# Shaping a minibinder against a cytochrome c domain

The surface this minibinder covers belongs to a cytochrome c domain-containing protein from Acetobacteraceae. It consists of a short helical stretch and neighboring loops, which offer prolines, aromatic rings, exposed backbone and a few charges. Every structure and outcome here is computed rather than measured.

The target sequence: MTFFRRLYPRLLAAAGATLCLTACTPKSGAGLYGTNCGICHHGGDGMPGAVPPLVGRVDRIASTPEGRKYLADVLMNGVSGPIKANGQPYEAEMPPFRYLKDEQVAQILTWLSSRGQTRPAPHITAADVAAARTTRKSAGMVAQEREELDRKAPLP

The starting binder, 92 residues long: SQVVRILRVHRRLRALAAAAPQNRGNPELHRARRGQFRILFRALRRAIRQVPNRRDRRALLQVHRSARRFARRENYQGGVIILNGAILFMAQ

The binder's helix 2 runs along this surface, while helix 1 meets the target's Ile39. Each design is compared with the baseline, the best design up to that point. Mutations always refer to the binder.

## Where helices 1 and 2 meet the target

Is R12Q/R33A predicted to bind better than the starting design, worse, or the same? Far worse. In the baseline, the binder's Arg12 in helix 1 rests against target Ile39, and its Arg33 in helix 2 hydrogen-bonds to target Tyr99. Alanine cannot make that bond, but the variant has no reliable placement, and either mutation could be responsible.

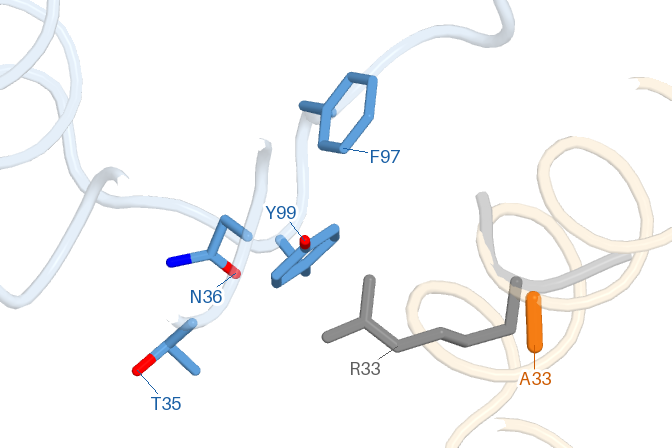
R33A overlaid on the earlier pose near target Asn36 and Tyr99, with the old side chain gray, the new one orange and target residues blue. Each close-up shows one of several predicted models, with close polar atoms joined by dashes; the text counts only contacts that most of the models share.

What does R8N/L29K/R46V do to the predicted strength of the complex? It weakens it. Binder position 8 makes no lasting contact either way, and Lys29 still lies against target Tyr99. The visible loss is farther along helix 2: Arg46 touches target Gly49 and hydrogen-bonds to its backbone, whereas the short, nonpolar valine does neither.

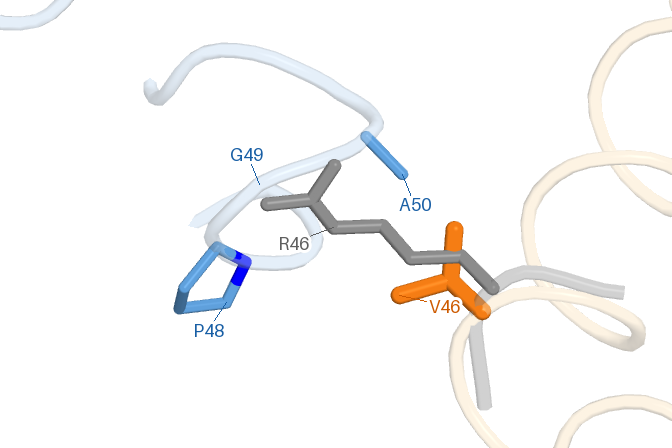
R46V with target Pro48, Gly49 and Ala50.

Would V9W/R33K be expected to bind more weakly or more strongly? Much more weakly, with no dependable pose. The binder's Val9 only grazes target Met47, so tryptophan may be too bulky there. Lysine keeps Arg33's charge but lacks its broad hydrogen-bonding group, which may matter beside target Tyr99.

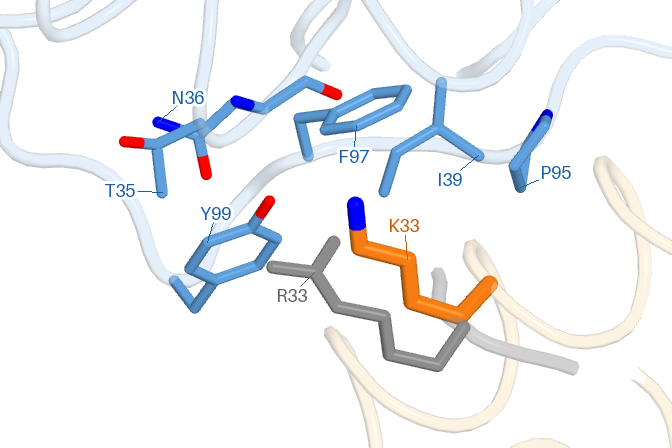
R33K overlaid on the earlier pose near target Asn36, Phe97 and Tyr99.

Does L16Q/Q22P/S66T come out better, worse or the same in prediction? Far worse. The binder's Leu16 covers target Ile39, while the polar Gln16 merely brushes target Thr35. Binder positions 22 and 66 stay off the interface. The binder shifts, separating its Arg12, Arg31 and Ala32 from target Ile39, Pro96 and Phe97, respectively. A lost hydrophobic anchor could explain this, though proline may also disturb helix 1.

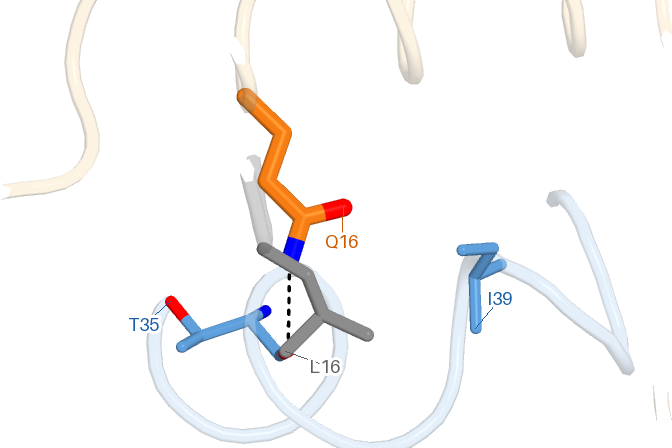
L16Q near target Thr35 and Ile39, with the old binder overlaid on the new pose.

How does L16F/L29R/R31Y affect the modelled complex? It weakens it greatly. The binder's Arg29 and Tyr31 keep their positions' contacts with target Tyr99 and Pro96, but Phe16 loses target Ile39. Binder Ala32 also leaves target Phe97, and Arg33 loses its bond to target Tyr99. Phenylalanine is as nonpolar as leucine, so shape may count at position 16.

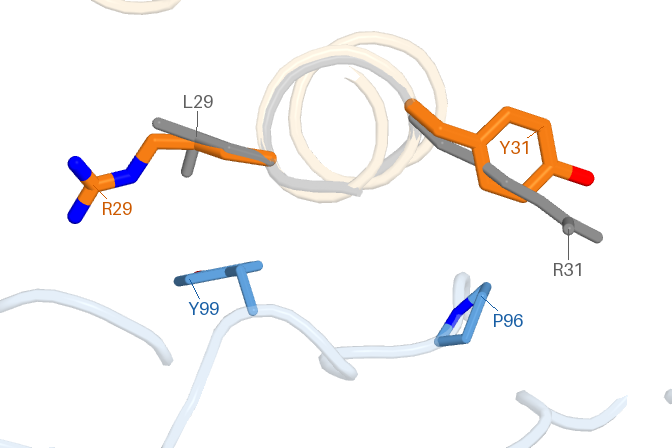
R31Y and L29R with target Pro96 and Tyr99.

## Along helix 2 and its surroundings

Should we expect weaker or stronger binding from A47E/N53S? Stronger, most likely, and both mutations enter the baseline. Neither binder position 47 in helix 2 nor position 53 in the following loop holds a contact with the target, before or after. Glutamate might stabilize an arginine-rich helix, but the contacts do not explain the gain.

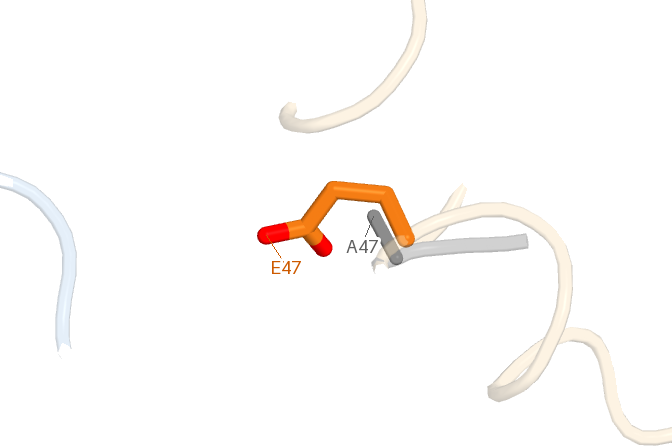
A47E, with no target residue close enough to be drawn.

Is R12K/L29G/G35N better, worse or the same for predicted binding? Far worse, and the complex cannot be modelled with confidence. In the new baseline, binder Arg12 touches target Ile39 and His42, Leu29 meets target Tyr99, and Gly35 skims target Pro95. Glycine at 29 removes a hydrophobic side chain and can loosen a helix, while asparagine at 35 may crowd the proline.

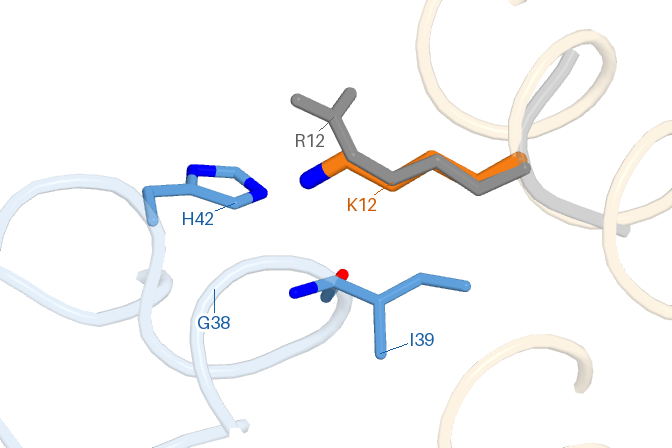
R12K overlaid on the earlier pose near target Gly38, Ile39 and His42.

What does R31E/I39T/A59L do to predicted affinity? Nothing notable, so the baseline stays. The binder's Glu31 keeps the contact with target Pro96 and removes a positive charge near target Arg136. Binder Thr39 touches target Cys40, as isoleucine does, and adds a hydrogen bond to the backbone of target Glu93. Position 59, in helix 3, remains clear of the target. Attractive local chemistry need not yield a net gain.

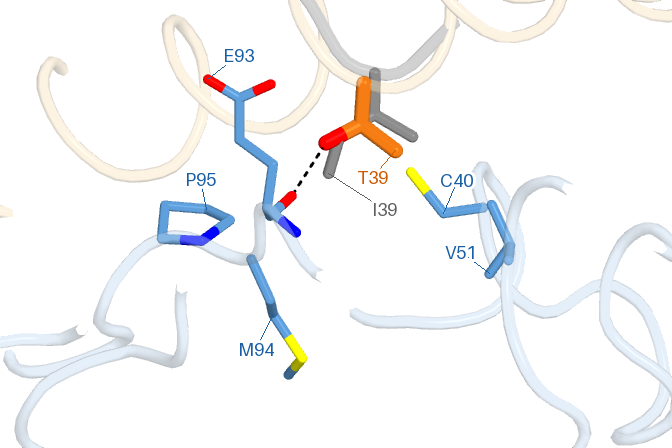
I39T with target Cys40 and Glu93.

Would I39L/R46M bind more weakly or more strongly in the model? More weakly, most likely. Yet binder Leu39 adds target Val51 to its contact with Cys40, and Met46 reaches target Ala50 as well as Gly49. Binder Arg42 even gains a hydrogen bond to the backbone of target Glu91. These gains leave the decline unexplained, though losing arginine's polar tip at 46 may contribute.

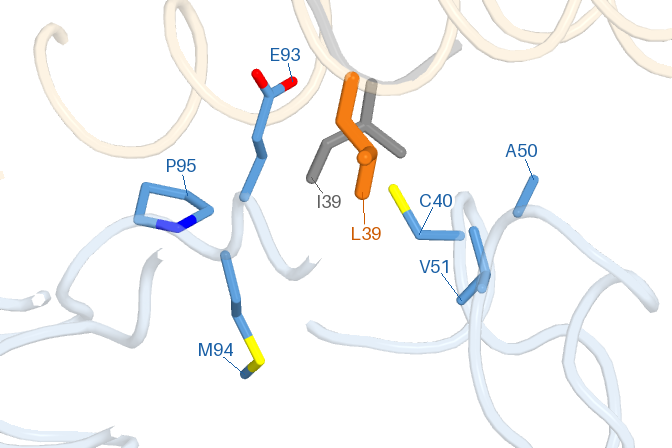
I39L with target Cys40, Val51 and Glu93.

## Around the target's helix and aromatic loop

Is L16D/Q36N predicted to be better, worse or the same? Far worse, with no trustworthy pose. Aspartate puts a charge where binder Leu16 meets the nonpolar target Ile39. The binder's Gln36 hydrogen-bonds to the backbone of target Asn36 and nestles against target Cys40 and Phe97. Asparagine has the same amide on a shorter arm and may not reach.

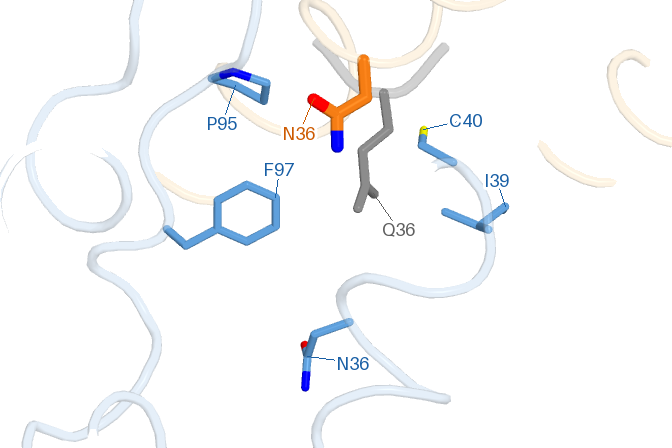
Q36N overlaid on the earlier pose near target Asn36, Cys40 and Phe97.

What happens to the computed strength of the complex with A32H/R33Y? It falls sharply, and again the binder finds no convincing placement. Its small Ala32 sits against target Phe97 and Tyr99, and its Arg33 bonds to that tyrosine. Two new rings plausibly crowd this spot.

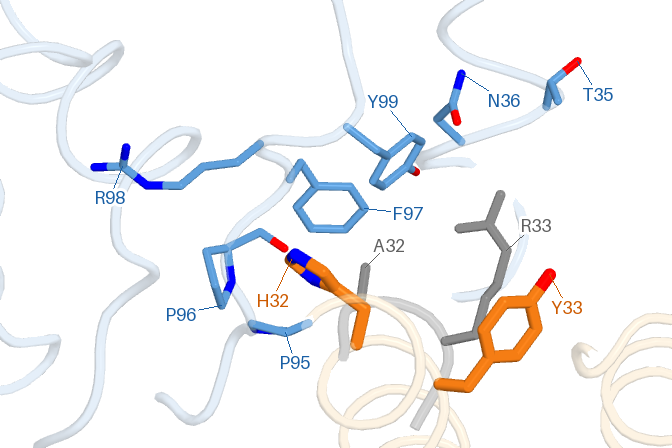
A32H and R33Y overlaid on the earlier pose near target Phe97 and Tyr99.

Would R12Q/G79A/M90Y be predicted to bind more weakly or more strongly? More strongly, and all three mutations join the baseline. Where binder Arg12 simply touches target Ile39 and His42, Gln12 keeps the Ile39 contact and hydrogen-bonds to both its backbone and His42. An amide, able to donate and accept, suits such partners. Binder Arg8 now meets target His42 too.

Positions 79 and 90 in helix 4 lie away from the target but could help through the fold, so glutamine cannot take sole credit. Still, its presence here points to R33A as the likelier problem in the first design.

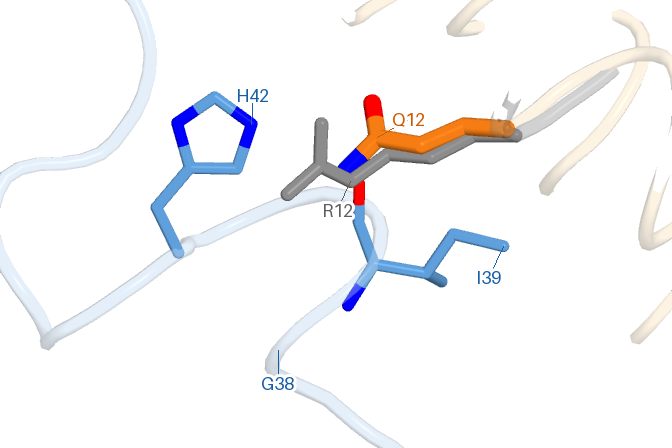
R12Q with target Gly38, Ile39 and His42.

## The edge near the target's Tyr99

Is V3I/L29R/Q77P better, worse or the same as this baseline in prediction? Worse. The binder's Arg29 still meets target Tyr99, and positions 3 and 77 stay out of contact, so the contacts offer little explanation. Leucine may suit the ring better than a charged side chain does, or proline may strain helix 4.

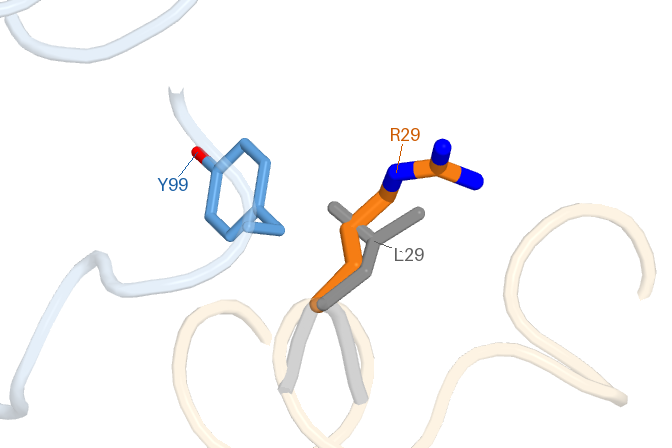
L29R with target Tyr99.

What does V4R/N26D do to the modelled complex? It weakens it. Binder position 4 in helix 1 remains away from the target, and loop residue 26 only grazes target Tyr99, whether asparagine or aspartate. Both mutations introduce charge, but no contact change accounts for the result.

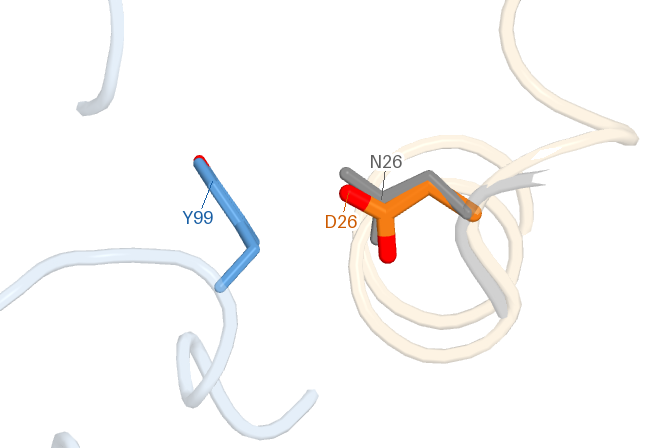
N26D with target Tyr99.

Is weaker or stronger binding expected from E28Q/R46K? Much weaker. The binder's Gln28 still touches target Arg98 and Tyr99 but loses Glu28's hydrogen bond to the Tyr99 backbone, along with a negative charge that may complement Arg98. Binder Lys46 trades a packing contact with target Gly49 for a bond to its backbone. Elsewhere, binder Arg33 loses a hydrogen bond that it makes to target Asn36 in this baseline.

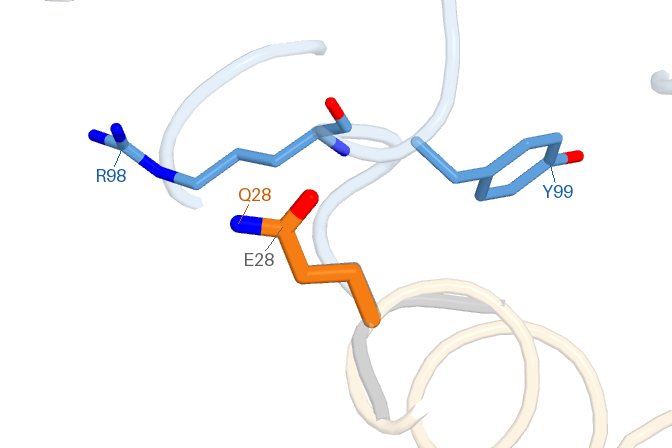
E28Q with target Arg98 and Tyr99.

Does E28D/A32V/R46K leave predicted binding better, worse or the same? Far worse. The binder's shorter Asp28 touches target Tyr99 but loses the backbone bond and target Arg98, suggesting that charge alone is insufficient. Binder Val32 adds target Pro95 to its contacts, and Lys46 bonds to the backbone of target Gly49 while touching it and Ala50.

Meanwhile, binder Arg33 loses its bonds to target Asn36 and Tyr99, and binder Gln36 exchanges target Phe97 for target Ile39. Extra bulk at 32 may displace these neighbors, though no design tests it alone.

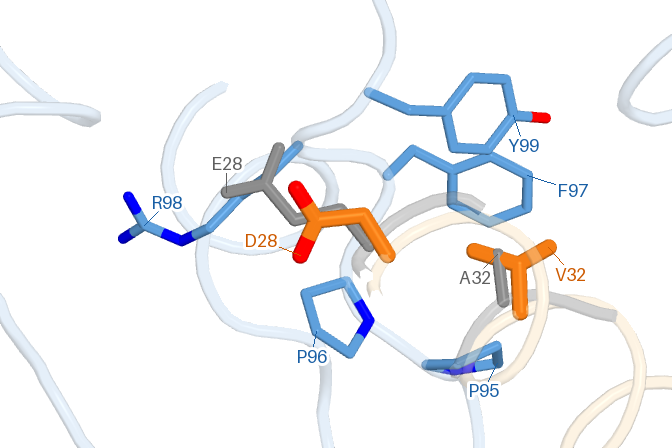
A32V and E28D with target Pro95, Phe97, Arg98 and Tyr99.

## What this surface asks of a binder

The best design combines A47E/N53S with R12Q/G79A/M90Y. It has a confidently modelled interface and is predicted to bind far better than the start.

Its sequence: SQVVRILRVHRQLRALAAAAPQNRGNPELHRARRGQFRILFRALRREIRQVPSRRDRRALLQVHRSARRFARRENYQGAVIILNGAILFYAQ

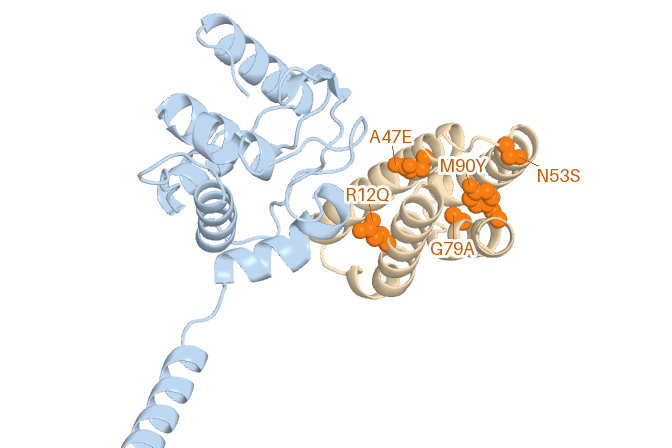
The whole final complex, with the target pale blue, the binder pale orange and side chains that differ from the start as orange spheres.

Because the mutations come in groups, each positional preference is an inference. On binder helix 1, the predictions favor a hydrogen-bonding glutamine at 12, facing target Ile39 and His42, and an aliphatic leucine at 16 against target Ile39.

On helix 2, they favor glutamate at 28 for its charge and reach, leucine at 29, a small alanine at 32 and arginine at 33, all gathered around target Tyr99. Glutamine at 36 spans to the backbone of target Asn36, and arginine remains preferred at 46 beside target Gly49. The binder's Arg38 and Arg42 form salt bridges with target Glu93, its Leu40 meets target Ile39 and Cys40, and its Ala43 meets target Met47, though none of these is varied. Binder positions 31 and 39 appear more tolerant, accepting glutamate and threonine together.

The predictions argue against replacing Leu16 or Arg33, enlarging Ala32, shortening Glu28 or Gln36, and putting proline into the binder's helices. They favor preserving the polar network around the target's aromatic loop over simply adding contacts.